Client: The target is the ribonuclease VapC from Pseudomonadota: MTFVPDASIAAAWVLPDEDAPLADSALDRLGAETAKVPNVFWHELRNLLLTAQRRGRIDQRHADASIARLRLLPIMCPGETDDLQVMSLARSHQLTAYDASYLALAIREGCALVSLDRRLTGSAAAEGVPAFS

The starting nanobody, numbered sequentially along its chain, is: QVQLQESGGGLVQAGGSLRLSCAASGNNFVIYLMGWYRQAPGKEREFVASILGNGGTNYADSVKGRFTISRDNAKNTVYLQMNSLKPEDTAVYYCAVLGYSRSPRRILKEYWGQGTQVTVSS

A model of the two together, with the target as the first chain:
Amino acid sequence: MTFVPDASIAAAWVLPDEDAPLADSALDRLGAETAKVPNVFWHELRNLLLTAQRRGRIDQRHADASIARLRLLPIMCPGETDDLQVMSLARSHQLTAYDASYLALAIREGCALVSLDRRLTGSAAAEGVPAFS
Amino acid sequence: QVQLQESGGGLVQAGGSLRLSCAASGNNFVIYLMGWYRQAPGKEREFVASILGNGGTNYADSVKGRFTISRDNAKNTVYLQMNSLKPEDTAVYYCAVLGYSRSPRRILKEYWGQGTQVTVSS
Repeated sequence: MTFVPDASIAAAWVLPDEDAPLADSALDRLGAETAKVPNVFWHELRNLLLTAQRRGRIDQRHADASIARLRLLPIMCPGETDDLQVMSLARSHQLTAYDASYLALAIREGCALVSLDRRLTGSAAAEGVPAFS
Repeated sequence: QVQLQESGGGLVQAGGSLRLSCAASGNNFVIYLMGWYRQAPGKEREFVASILGNGGTNYADSVKGRFTISRDNAKNTVYLQMNSLKPEDTAVYYCAVLGYSRSPRRILKEYWGQGTQVTVSS
């Protein structure tokens, strides 16, 4: 079994001030499952951690250790998404290209997309992506 | 809270072998990765080997071919078989796990053992 987490879900696994029961549920699933992510996931995650550092939520050692820890988890990047599909989904659902990349991957893999973003999860439901349970 | 107990260290002649073990115990926790690090006097702690729950392994270049890491998931125990030991392998060896406790928030953390001394005489 597998699922597609967005970067904010994974950030909650290493940021102590994030109260995210959905992220906790996703982390529990990684004990038996792998996660799949688009290429942009790691770029967004680094940016989230740098932003947290600049705002004083974490220090540099925490940010660097967090990236190293996340790299040890079974999070796979199965390759490039279809540009035409990403652009089509972004237009149809009023998503950024980044968010559309997660949706496109979830559709391709036939697996749940895990996100706190209501527009992204609503778009996934409209495309027939399985609910994360 | 997870607790780690290392054993198997000691004094051995160069060319000899030792087997380290580390048992992880505690309630309501998940372990993703178990591994070994070492620290020689006056040096920084360095990575030795690690093993995932599915059996995937990683080794430092300095120990490849001589050390073998293995894991018993039923016992939450990791082993390090050290063969062809050299004086430069002399160090305190630390067991480490990456995981989380199922407390109110599931935060990914590293947990460390107290270490076991390995001394290799020439």

Consultant: All structures and binding effects here are computed, not measured.

Client: Is the nanobody mutation pair Y32Q+L108Y expected to enhance or reduce affinity?

Consultant: It is expected to reduce it sharply. In the starting design, our baseline, Y32 in CDR1 lies against target L27, L30 and L73 and hydrogen-bonds to L27's backbone. L108 in CDR3 touches target R69 and L73 and makes a backbone hydrogen bond with W13. The variant has no reliable pose, and neither mutation can be singled out.

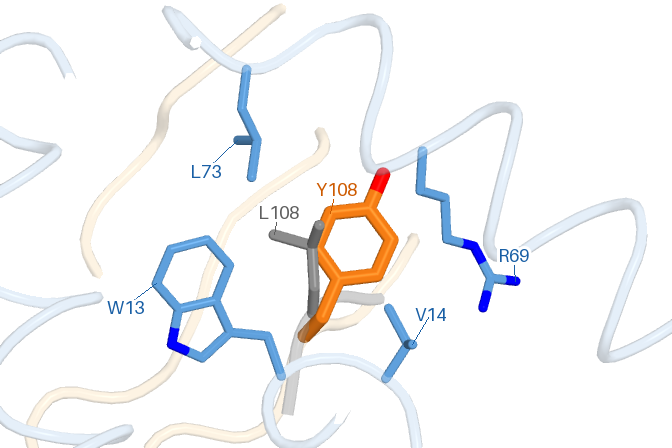
L108Y, overlaid on the earlier pose near target W13, V14, R69 and L73, with the old side chain gray, the new one orange and target residues blue. Dashes in these pictures mark polar contacts in a single prediction; some don't hold up in repeat predictions, and the text doesn't count them.

Client: Imagine the baseline with only L52Y+I107L. How would its affinity compare?

Consultant: It is predicted to be higher, so this becomes the baseline. In CDR2, L52 only grazes target L72, whereas tyrosine hydrogen-bonds to its backbone. In CDR3, the loosely placed I107 becomes a leucine resting on target V14, L15 and P16. Either gain could outweigh the lost salt bridge between binder R105 and target D24.

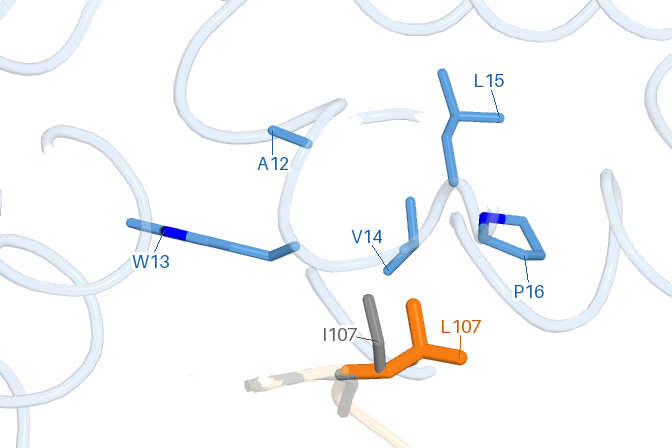
I107L beside target A12, W13, V14, L15 and P16.

Client: Which binds more tightly, the R105H variant or the baseline?

Consultant: They look equivalent in the predictions, so the baseline stays. In CDR3, R105 hydrogen-bonds to the backbone of target A12 and E18. Histidine instead bonds to P16's backbone and touches D19, suggesting that arginine is dispensable here.

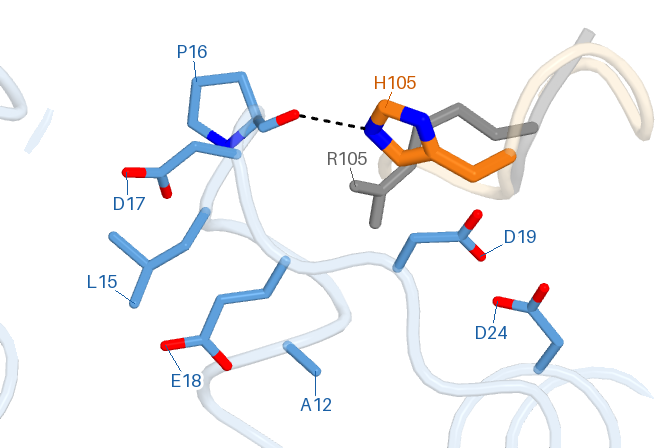
R105H near target A12, P16, E18 and D19.

Client: Should E110Y enhance or reduce affinity?

Consultant: It is expected to reduce it, and we keep E110. This CDR3 glutamate just brushes target R69, while tyrosine leans on target L72. The added contact doesn't explain the decline, though losing a negative charge near R69 might.

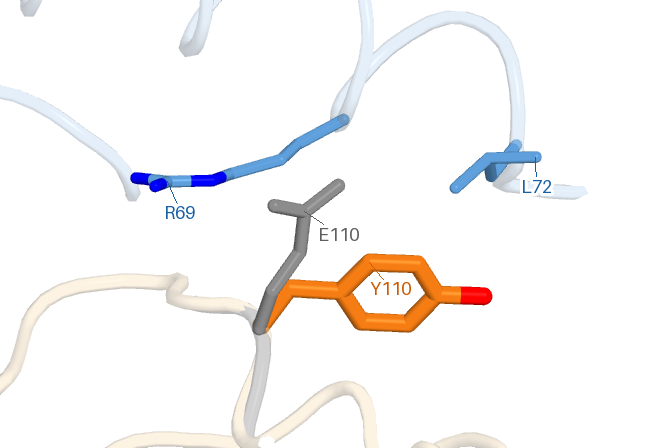
E110Y near target R69 and L72.

Client: Suppose the only difference is R106K. What happens to affinity?

Consultant: Predicted affinity falls, so arginine stays. R106 in CDR3 lies against target D24 and D28, forming a salt bridge with D28. Lysine keeps the bridge but packs only against D24. Arginine's broad, flat tip probably covers this acidic patch better.

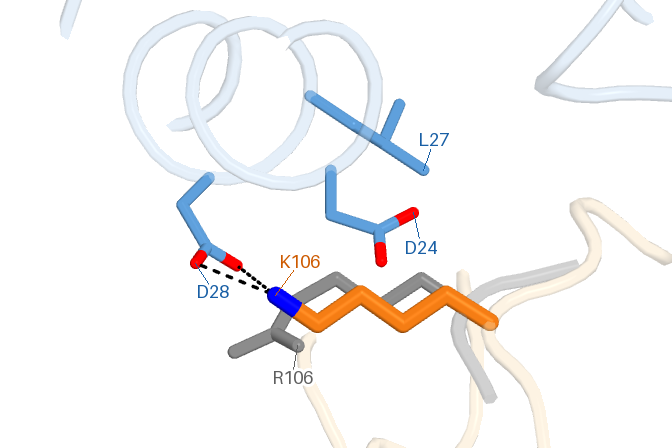
R106K beside target D24, L27 and D28.

Client: Between L33F and the baseline, which holds the target more tightly?

Consultant: The baseline does, by prediction. Leucine and phenylalanine at this CDR1 position both rest on target L72, so the contacts offer no explanation. The rigid ring may simply fit less well.

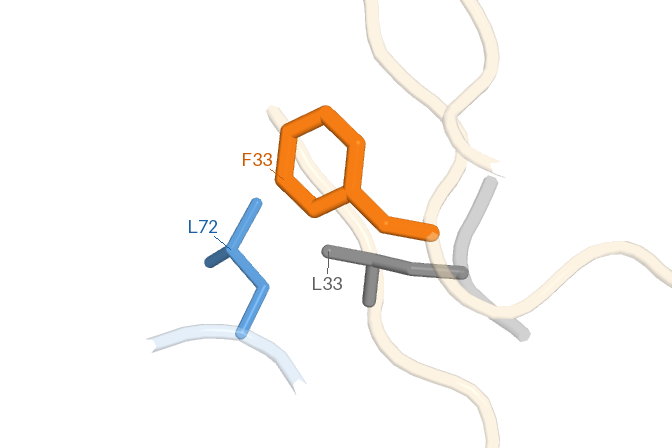
L33F beside target L72.

Client: Is Y52I+L107M likely to raise or lower affinity?

Consultant: It is predicted to lower it greatly, so we keep neither. Isoleucine cannot make Y52's hydrogen bond to target L72 and has no stable contact. Methionine retains target V14 and P16 but loses L15. Both losses could contribute.

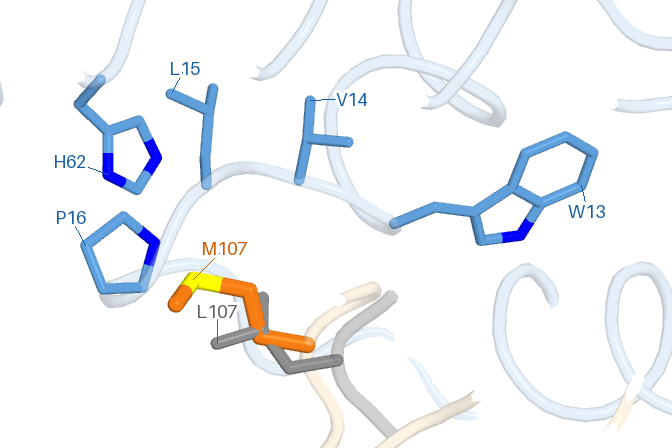
L107M near target W13, V14, L15 and P16.

Client: Picture the baseline with just L33E. How does it compare?

Consultant: Its modelled affinity is far lower, and the baseline stands. L33 sits against target L72, whereas the glutamate variant yields no trustworthy pose. A short, negatively charged side chain probably suits that hydrophobic neighbor poorly.

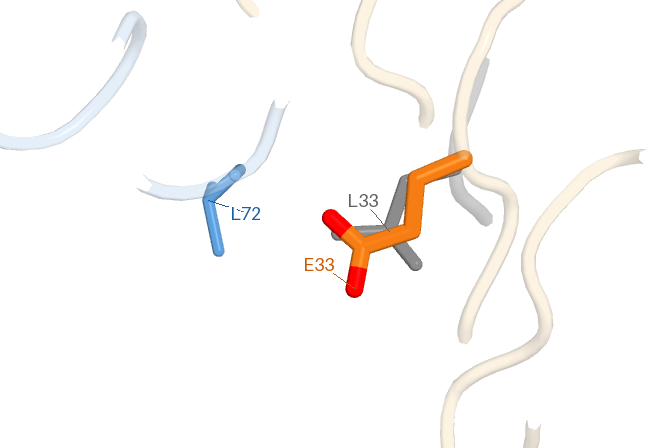
L33E with target L72.

Client: Which is the tighter binder, Y32L or the baseline?

Consultant: Y32L is predicted to be tighter and becomes the baseline. Tyrosine touches target L27, L30, G31 and L73 and bonds to L27's backbone, while leucine keeps only L30. However, binder Y52 now reaches target L73, and binder L108 packs against target W13. The smaller hydrophobic residue may let the other loops settle closer.

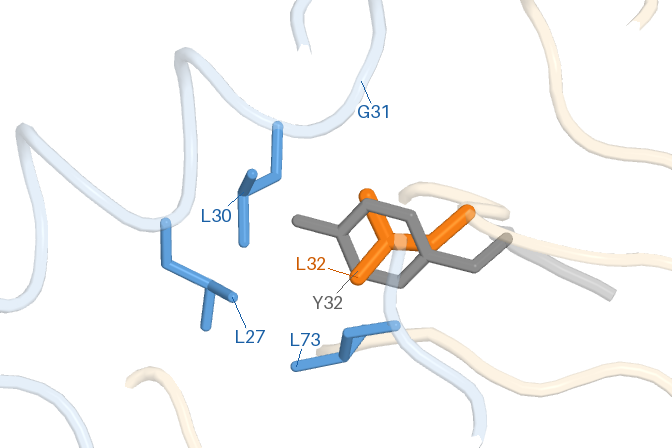
Y32L among target L27, L30, G31 and L73.

Client: Would L33D+Y100I strengthen or weaken binding?

Consultant: It is expected to weaken it severely, so both are dropped. In the baseline, L33 contacts target L72, and Y100 in CDR3 lies on target L27 and hydrogen-bonds to D28. No dependable pose emerges for the variant. Aspartate may repeat glutamate's problem, and isoleucine lacks Y100's hydroxyl, but their effects can't be separated.

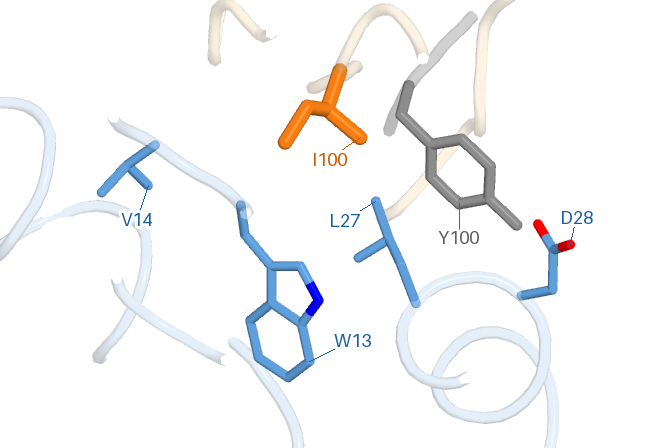
Y100I with target W13, V14, L27 and D28.

Client: Imagine changing only Y100V+R102K. Where does affinity end up?

Consultant: Far below the baseline's in the predictions, so neither carries forward. Valine still touches target L27 but loses the hydrogen bond to D28, while lysine preserves R102's salt bridge from CDR3 to D28. Binder L32 gains target L27, but binder R106 stops packing against D28. A weaker hold on that aspartate is a plausible cause, with either mutation contributing.

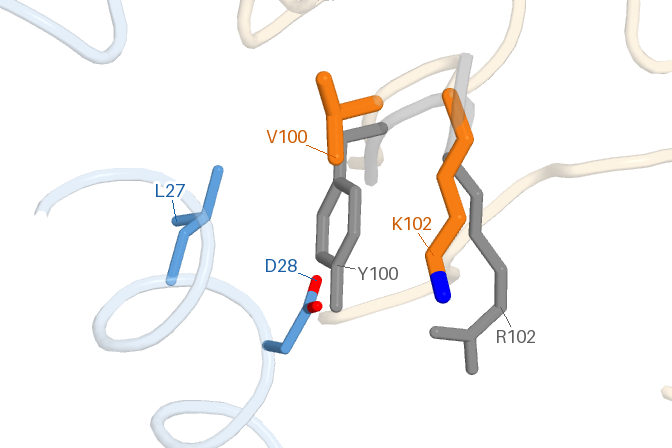
Y100V and R102K beside target L27 and D28.

Client: Compare L33E+Y52V with the baseline. Which binds more tightly?

Consultant: The baseline, by a wide predicted margin. Glutamate does touch target L72 here, as leucine does. Valine retains target P74 but gives up Y52's contact with L73 and hydrogen bond to L72. Binder N54 gains a bond to target T34, while binder R105 loses one to L15's backbone. Since L33E is so damaging alone, valine's share is unclear.

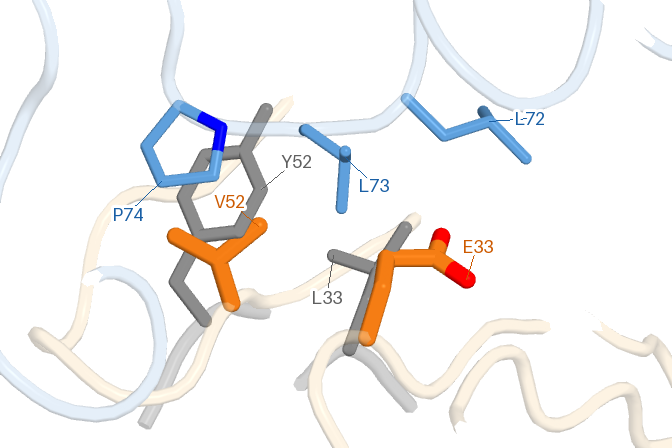
Y52V and L33E near target L72, L73 and P74.

Client: Is L107H expected to help or hurt affinity?

Consultant: It is expected to hurt, so leucine stays. Histidine trades packing against target V14 and P16 for a hydrogen bond to L15's backbone, and binder R105 loses its bond to P16's backbone. This nonpolar stretch seems to prefer a hydrophobic partner.

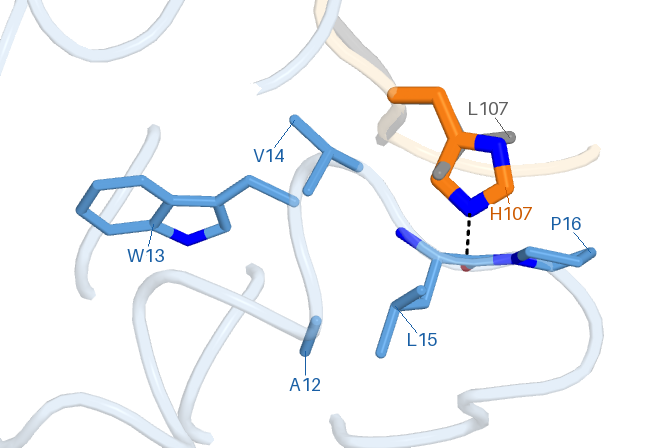
L107H beside target V14, L15 and P16.

Client: Take a version differing only by Y52R+L108F. How does its affinity compare?

Consultant: It is computed to be much lower, with no credible pose, so the baseline holds. Y52 normally engages target L72, L73 and P74. L108 nestles among target W13, V14, R69 and L73, bonding backbone to backbone with W13. A ring might crowd that pocket, or arginine might fail to replace tyrosine.

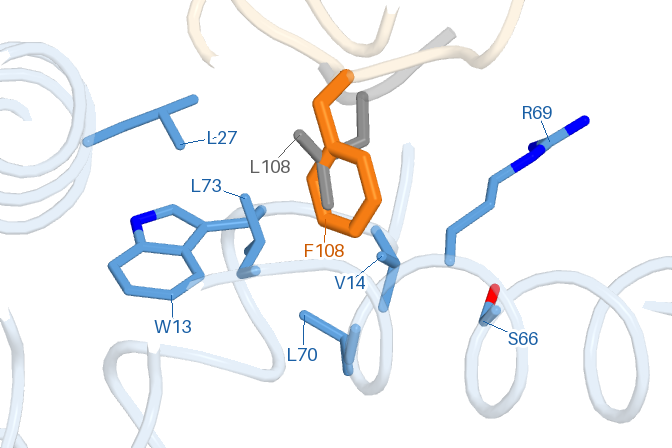
L108F among target W13, V14, R69 and L73.

Client: Which binds more tightly, L33R+R105G or the baseline?

Consultant: The variant is predicted to, and it becomes the baseline. R33 touches target L72 as leucine does, perhaps through its long aliphatic stem. Glycine gives up R105's bonds to the backbone of target A12, L15, P16 and E18. Instead, the binder backbone at G105 and R106 hydrogen-bonds to target D24, and binder L107 regains target L15. Glycine's flexibility may allow this rearrangement, but neither mutation is tested alone.

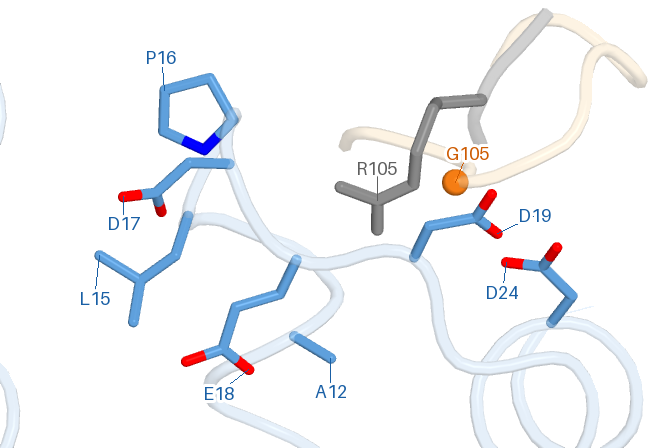
R105G near target A12, L15, P16, E18 and D24.

Client: Should L32S enhance or reduce affinity?

Consultant: It is expected to reduce it greatly, so leucine stays. L32 now packs against target L30 and L73, which serine hardly reaches. Binder R102 gains a salt bridge to target D28, but binder Y100 stops packing there, and both backbone bonds to D24 disappear. Hydrophobic contact in CDR1 may help hold CDR3 in place.

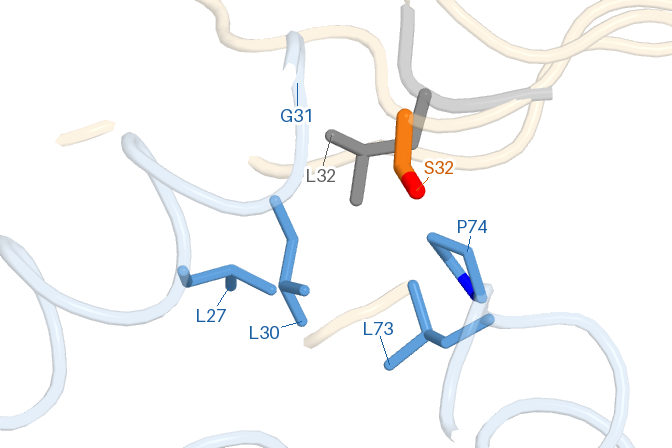
L32S near target L27, L30 and L73.

Client: Which design is best overall, and what does this target want?

Consultant: The best carries Y32L+L33R+L52Y+R105G+I107L. It has a confidently modelled interface and is predicted to bind far better than the start: QVQLQESGGGLVQAGGSLRLSCAASGNNFVILRMGWYRQAPGKEREFVASIYGNGGTNYADSVKGRFTISRDNAKNTVYLQMNSLKPEDTAVYYCAVLGYSRSPGRLLKEYWGQGTQVTVSS

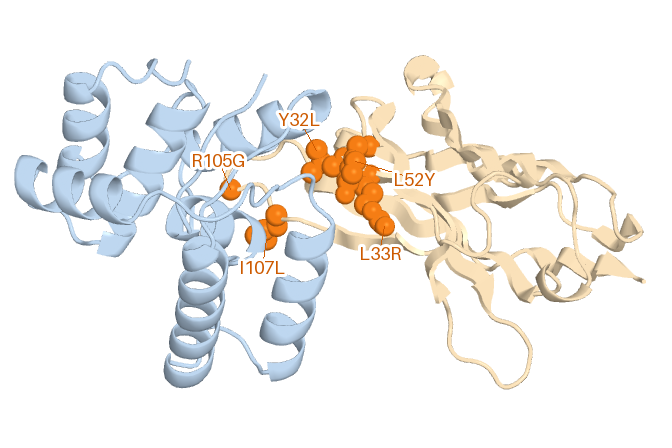
The final complex, with the target pale blue, the binder pale orange and the side chains that differ from the start as orange spheres.

Consultant: The predictions favor leucines against the target's hydrophobic surface: binder L32 on L30 and L73, binder L107 on V14, L15 and P16, and binder L108 among W13, R69, L70 and L73. Binder L98, never varied, also contacts target R69, L72 and L73. Tyrosines that both pack and hydrogen-bond appear to suit binder position 52, at target L72, and position 100, at target D28.

The target's acidic D24 and D28 favor arginine at binder 106, with G105 offering its backbone to D24. That glycine and R33 are supported only as a pair.

In the binder, the predictions argue against serine at 32, acidic residues or phenylalanine at 33, lysine at 106, histidine at 107 and tyrosine at 110. Replacing Y52, Y100 or L108 also looks risky, though that evidence comes only from paired mutations.